The surface that the binder covers is a largely helical patch on a response regulator receiver domain-containing protein from Rhizobiaceae. Hydrophobic side chains lie beside acidic and polar ones along a helix, and neighbouring loops extend the nonpolar area. The binder is a 124-residue nanobody, and residues are numbered sequentially along each chain, not by an antibody scheme. All structures and outcomes described here are predictions from a structural model and remain unverified by experiment.

Target sequence: MLVLIVDPEYLVALDGEQVLSDALECDVQIAMPRDYHAALETHRFDVVLIDVRVVQDDVADAAQRIAAAGANVVLSSLSHVNANGFAAWPGAPVVLKPFDDKTLIEAVKNAATNDRDVSSPPA

Starting binder: QVQLQESGGGLVQAGGSLKLSCTASGLSVGVYRAGWFRQIARKKREFVASIRISDDSANYLDSVKGRFIISRDDAKNTLYLQMNSLKPEDTAVYYCAALLFYYEGGELQGSEYWGQGTQVTVSS

The two are predicted to dock like this:
Amino acid sequence: MLVLIVDPEYLVALDGEQVLSDALECDVQIAMPRDYHAALETHRFDVVLIDVRVVQDDVADAAQRIAAAGANVVLSSLSHVNANGFAAWPGAPVVLKPFDDKTLIEAVKNAATNDRDVSSPPA
Amino acid sequence: QVQLQESGGGLVQAGGSLKLSCTASGLSVGVYRAGWFRQIARKKREFVASIRISDDSANYLDSVKGRFIISRDDAKNTLYLQMNSLKPEDTAVYYCAALLFYYEGGELQGSEYWGQGTQVTVSS
């Protein structure tokens, strides 16, 4: 399983990488927000963990790119108002930051087992 | 205001050692995660090592594993990088960084702070 993490704060992405790599048989790559389009073109990811701030200005474009790359999305957010979903992207699972290890691991595992992003399993 | 200051850089022969320090000032909350990064000759900044403060778990760039050791002294608000068996390819500007989570106006904020960098030069 290959996971892409995209976050404006590099150390947040590192935190996610360490949690996932310690708990799962997965490889993790990190891209900064301005680089994630290129990252999607160079590898086939199973899951993209991406902060809502990276996608909020054009959710439709982000959803299309991630789906076209064959990956499922997990959104991350600092804001507890997104705990039950990000309104601009209905159905995408959301994990809150700072990451709870168990919650993050379960969200990524659930995303990795889905064939397509038409509905999100409960985290 | 949170500020990070690196020290301990310099010129060293290949095979030698250096210990970098990063002292934080202006902290009102605890650091969540801290780390070391380096920038080689106009390349992108590269991850070197990080430590999660809650459990001291560390992560390293593969090429430095076994040679570099990240550690901290909480009483001094200081992060360290012990660099052993240095190679010419370790020559870079080394930056420390810290990630804090804190509330401002009732909203959670995540902020990443960076030091100014310290030059490490390893001669052959």

Initially, the binder's framework residues F37 and F47 cover target Y10, L11 and L14. Y32 and R33 in CDR1 and R52 in CDR2 converge on target D15, while CDR3 spans target E9 to V12 and reaches L78 and P98. Each step mutates the incumbent, the best design so far, and its mutations are carried forward only if the variant replaces it.

Step 1 combines A58L in CDR2 with L99I and F101S in CDR3. A58 grazes target Q18, L99 rests on target L11 and V12, and F101 lies against target L78 and P98. Given these mutations, the model would expect greatly diminished binding. No reliable pose emerges. Losing the aromatic ring over the hydrophobic loops is a plausible cause, though the three effects cannot be separated.

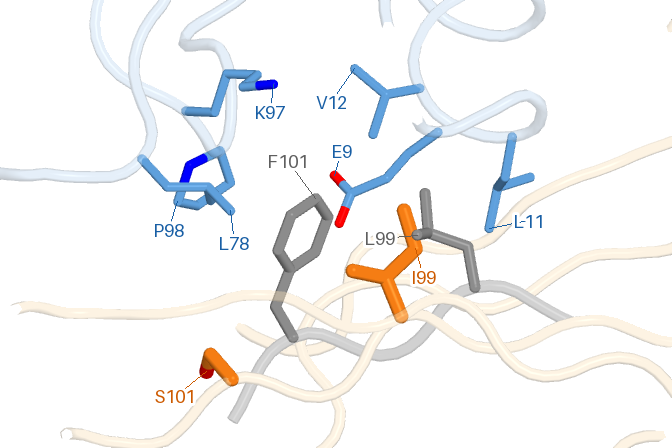
L99I and F101S near target L11, V12, L78 and P98, with old side chains gray, new ones orange and target residues blue. Each close-up shows one of several predicted models, with close polar atoms joined by dashes; the text goes by what most predictions agree on, which may be fewer bonds.

Step 2 makes R33S, F101H and G110A. R33 forms a salt bridge with target D15 and a hydrogen bond to Q18, F101 covers target L78 and P98, and G110 in CDR3 skims target E9 and L78. If tested, this variant should come out behind the incumbent. S33 has no stable partner and H101 keeps only P98. These losses appear to outweigh the packing of A110 against L78 and new hydrogen bonds from binder S50 and E107 to target Q18 and S79, respectively.

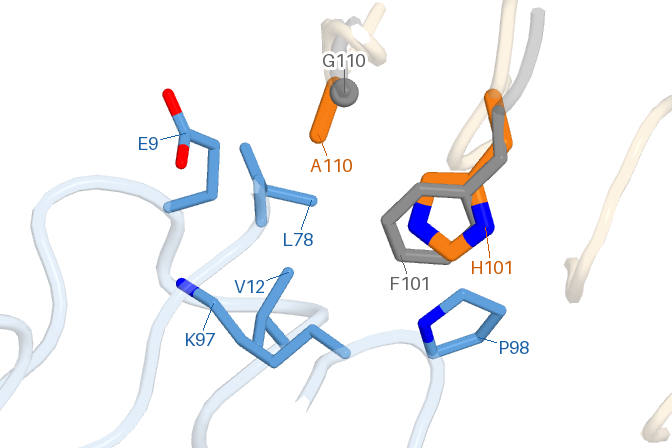
F101H and G110A beside target E9, L78 and P98.

Step 3 brings S50V, F101M and E112R. S50 in CDR2 has no lasting contact, F101 sits on the target loops, and E112 in CDR3 hydrogen-bonds to the backbone of target Y10 and L11, close to the like-charged E9. The predicted interaction loses much of its strength against the incumbent, and the binder cannot be placed with confidence. Arginine might complement E9, but its side chain cannot accept hydrogen bonds from backbone amides as glutamate can, which may contribute.

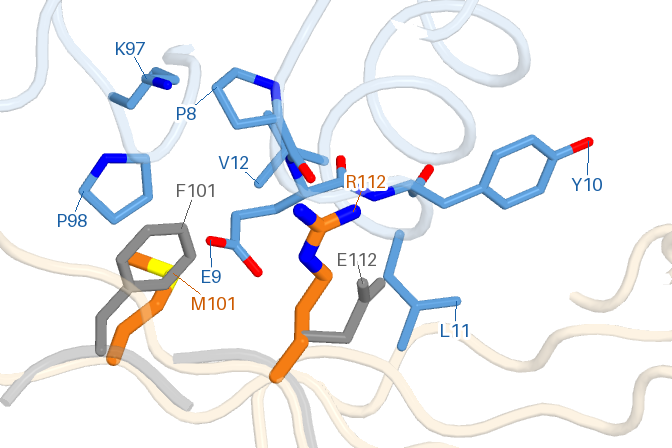
E112R and F101M, laid onto the earlier design's pose, near target E9, Y10, L11 and P98.

Step 4 pairs R33Y with L108P, replacing the arginine that engages target D15 and Q18 and a CDR3 leucine resting on target L78. With these in the binder, it is likely a better binder, and the variant becomes the incumbent. Y33 lies across target L11, L14, D15 and Q18 and hydrogen-bonds to Q18, while P108 still meets L78. A broad ring with a polar tip seems to suit this mixed helical face better than a salt bridge, although the proline may also contribute.

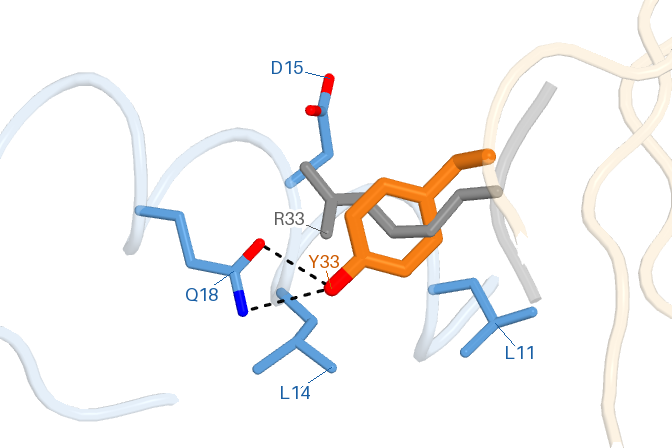
R33Y against target L11, L14, D15 and Q18.

Step 5 introduces S50A and F101W. In the incumbent, S50 hydrogen-bonds to target Q18, and F101 contacts target V12, L78 and P98. Given this pair, the model would expect much weaker binding. A50 only brushes target L14, whereas W101 keeps the old contacts and adds target K97. The missing hydroxyl is the visible loss, but the bulkier indole could also fit less comfortably.

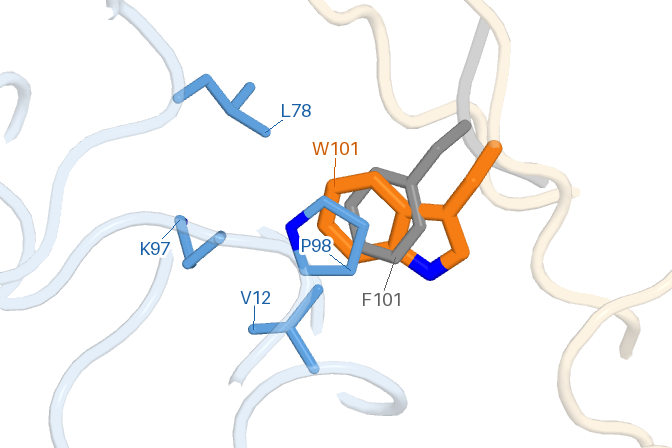
F101W among target V12, L78, K97 and P98.

Step 6 applies Y33L and P108G to the tyrosine spanning the target helix and the proline on target L78. If tested, the variant should fall far behind the incumbent. L33 reaches target L11, V12 and D15 but not L14 or Q18, G108 scarcely meets L78, and binder E112 loses a backbone hydrogen bond to target E9. Reduced helix coverage and a more flexible CDR3 are both plausible costs.

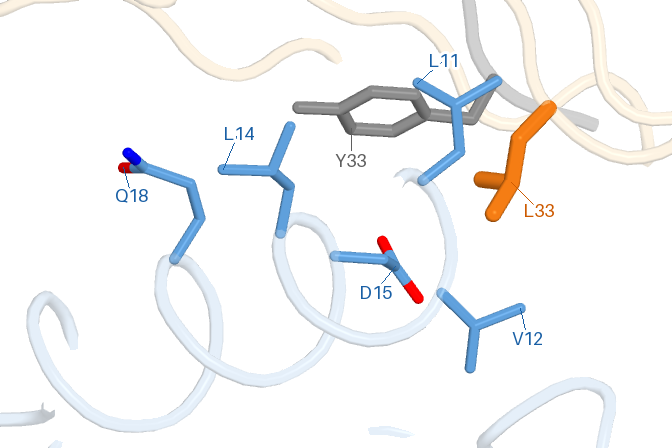
Y33L beside target L11, V12, L14, D15 and Q18.

Step 7 alters CDR3 with L99Y, G110S and E112N. L99 contacts target L11 and V12, G110 skims target E9 and L78, and E112 holds the backbone of target Y10 and L11. The modelled interaction is far weaker than the incumbent's. Y99 trades L11 for E9, S110 makes only glancing contacts, and N112 bonds to E9 instead of that backbone. The changes at 99 and 112 probably loosen the hold around target L11.

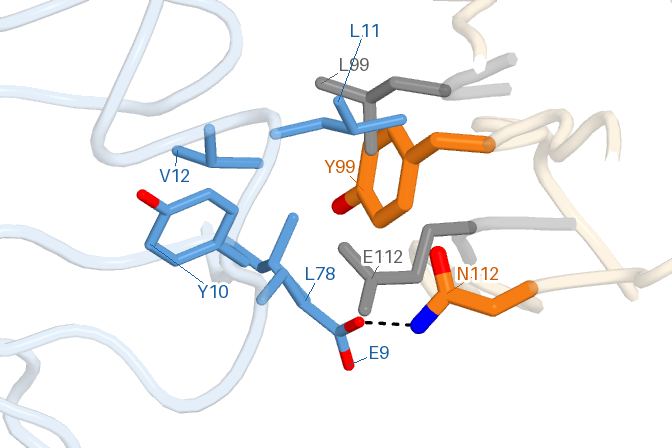
E112N and L99Y near target E9, Y10, L11 and V12.

Step 8 makes S50K, A98Y and Q109Y. S50 bonds to target Q18, while A98 and Q109 in CDR3 lightly touch target L11 and L78, respectively. The result is likely a far poorer binder than the incumbent. K50 lies against target D15 without the Q18 bond, and neither tyrosine gains a firm contact. Binder Y32 also loses its bond to D15 and L99 leaves target V12, suggesting that the added bulk unsettles the interface.

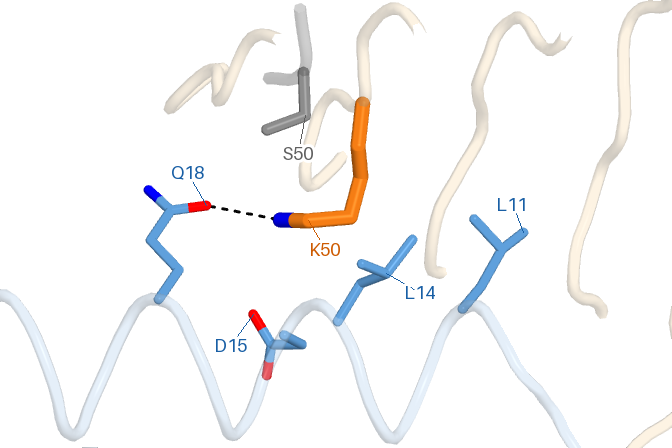
S50K beside target L11, L14, D15 and Q18.

Step 9 combines Y33L with Y103W and S111K in CDR3. Y33 spans the target helix, whereas Y103 and S111 only graze target H80 and E9, respectively. Given these mutations, the model would expect sharply diminished binding. L33 retains just target L11 and D15, W103 stays marginal, and K111 has no stable partner. Both leucine variants give up this position's contacts with L14 and Q18, which points to the tyrosine's value without isolating it.

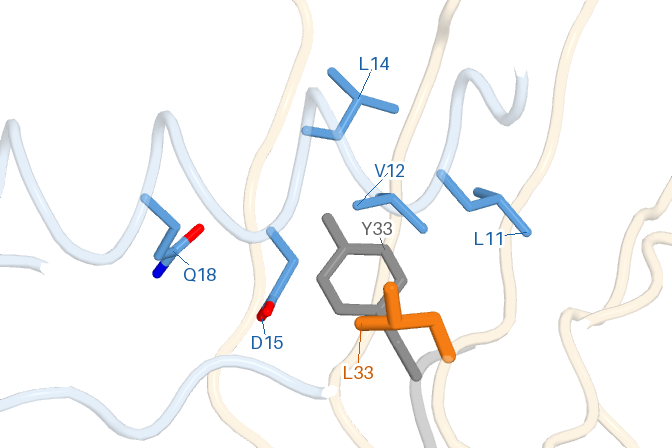
Y33L with target L11, L14, D15 and Q18.

Step 10 introduces Y33H and E112H, at the tyrosine on the target helix and the glutamate bonded to the backbone of target Y10 and L11. If tested, this variant should trail the incumbent by a wide margin. It yields no dependable pose, so contacts cannot explain the result. Histidine may lack both the reach of tyrosine and the accepting capacity of a carboxylate.

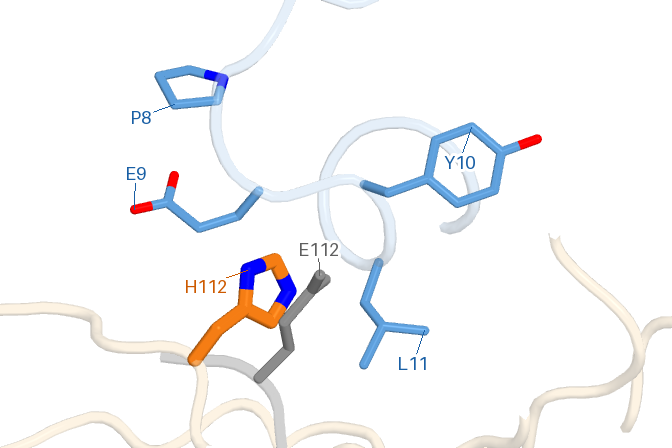
E112H near target P8, E9, Y10 and L11.

Step 11 brings L99I, P108L and S111T. L99 rests on target L11 and V12, P108 on target L78, and S111 grazes target E9. The variant's predicted interaction loses a great deal of strength against the incumbent, and its placement is uncertain. Isoleucine and threonine both branch next to the backbone and might distort CDR3, but there are no contacts to support this.

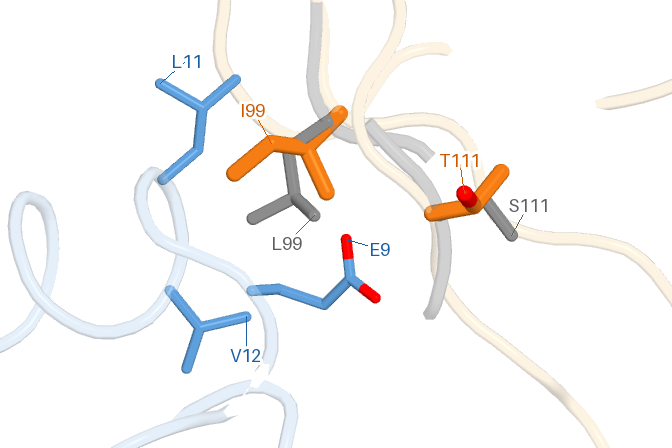
L99I and S111T, laid onto the earlier design's pose, near target E9, L11 and V12.

Step 12 pairs Y32L with G110R. Y32 hydrogen-bonds to target D15 and leans on P98, while G110 sits at the edge of target E9 and L78. These likely make a much poorer binder than the incumbent. No convincing pose is found. Arginine could be crowded or repelled by nearby target R53, and losing the tyrosine may matter as much.

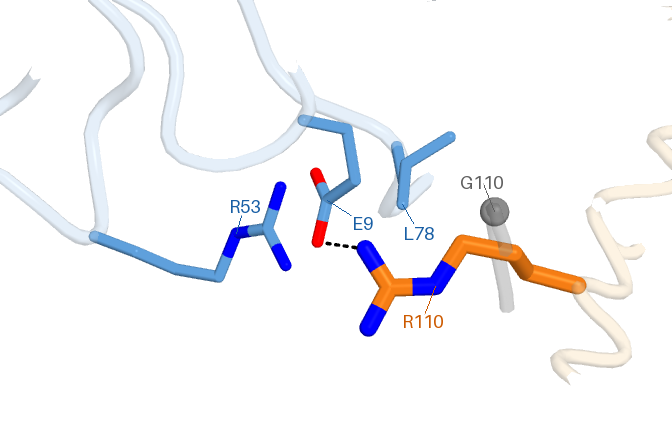
G110R among target E9, R53 and L78.

Step 13 makes S57R, Q109K and G110S. S57 in CDR2 has no stable contact in the incumbent, Q109 brushes target L78, and G110 skims target E9 and L78. Given these mutations, the model would expect improved binding, and all three are carried forward. R57 forms a salt bridge with target D22, S110 settles against L78, and K109 remains peripheral, while binder R52 loses its bridge to target D15. Closer packing and added positive charge near an acidic surface may both help.

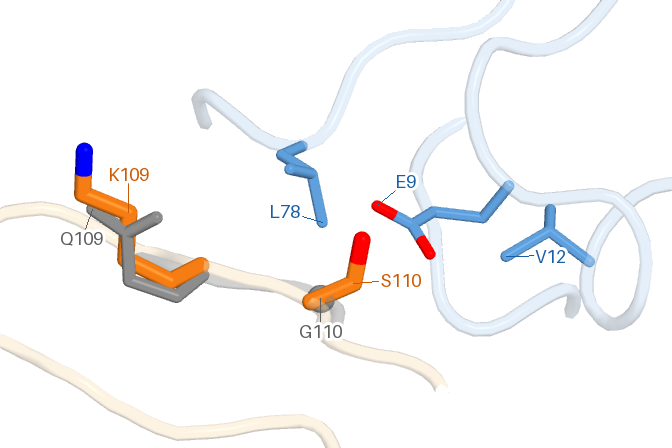
G110S and Q109K beside target E9, V12 and L78.

Step 14 applies R57S and P108L, restoring the starting residues in place of the arginine paired with target D22 and the proline on target L78. If tested, the variant should come out ahead, and it becomes the incumbent. S57 gives up D22 and L108 packs against L78. Binder R52 regains its bridge to target D15, while Y32 loses its hydrogen bond there. The recovered bridge or leucine's fit may explain the gain, and neither R57 nor P108 appears necessary.

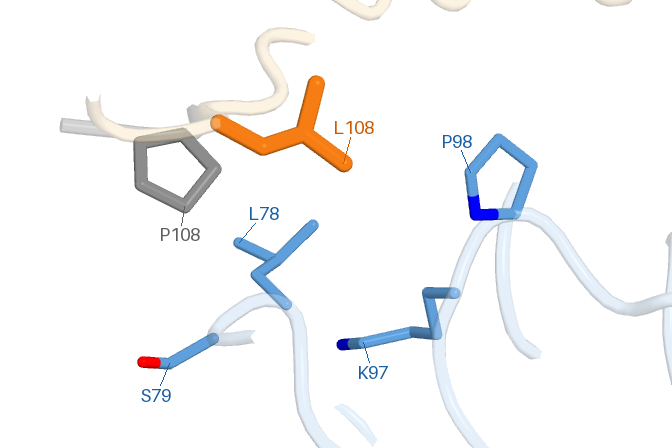
P108L near target L78, S79, K97 and P98.

Step 15 combines S50D, A98G and L108K. S50 bonds to target Q18, A98 grazes target L11, and L108 rests on target L78. The computed interaction falls far short of the incumbent's strength. K108 still contacts L78 and G98 remains marginal, but D50 loses the Q18 bond, binder Y33 no longer packs against Q18, and binder A97 leaves L11. A carboxylate near the acidic helix is a plausible liability.

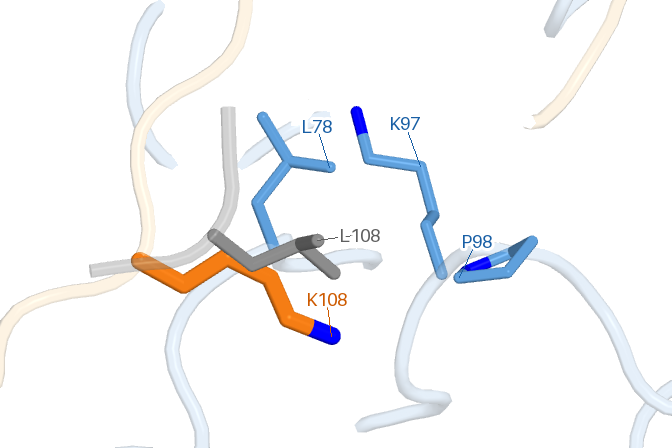
L108K beside target L78, K97 and P98.

The best design overall comes from step 14. It differs from the start by R33Y, Q109K and G110S, has a confidently modelled interface, and is predicted to bind far better.

Final binder: QVQLQESGGGLVQAGGSLKLSCTASGLSVGVYYAGWFRQIARKKREFVASIRISDDSANYLDSVKGRFIISRDDAKNTLYLQMNSLKPEDTAVYYCAALLFYYEGGELKSSEYWGQGTQVTVSS

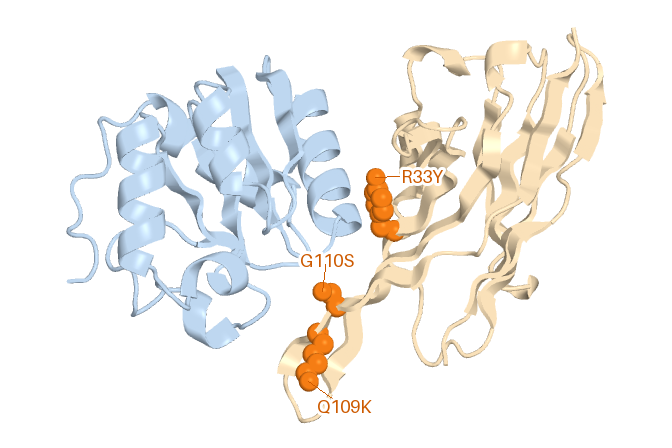
The final complex, with the target pale blue, the binder pale orange and side chains that differ from the start as orange spheres.

Along the target helix, the predictions favor hydrophobic cover with well-placed polar groups. Binder Y33 spans target L11 to Q18, supported by F37, F47 and L99 on the nonpolar residues. Binder S50 and N59 hydrogen-bond to target Q18, and R52 bridges target D15 and D101. Over the loops, binder Y32, F101, L108 and a small S110 cover target L78 and P98, while E112 holds the backbone of target Y10 and L11 despite the nearby negative charge.

Because every step changes several residues, the cautions are inferences. The predictions disfavor smaller side chains at binder position 33, replacing S50 or E112, and exchanging L99 or F101, even for residues of similar hydrophobic character.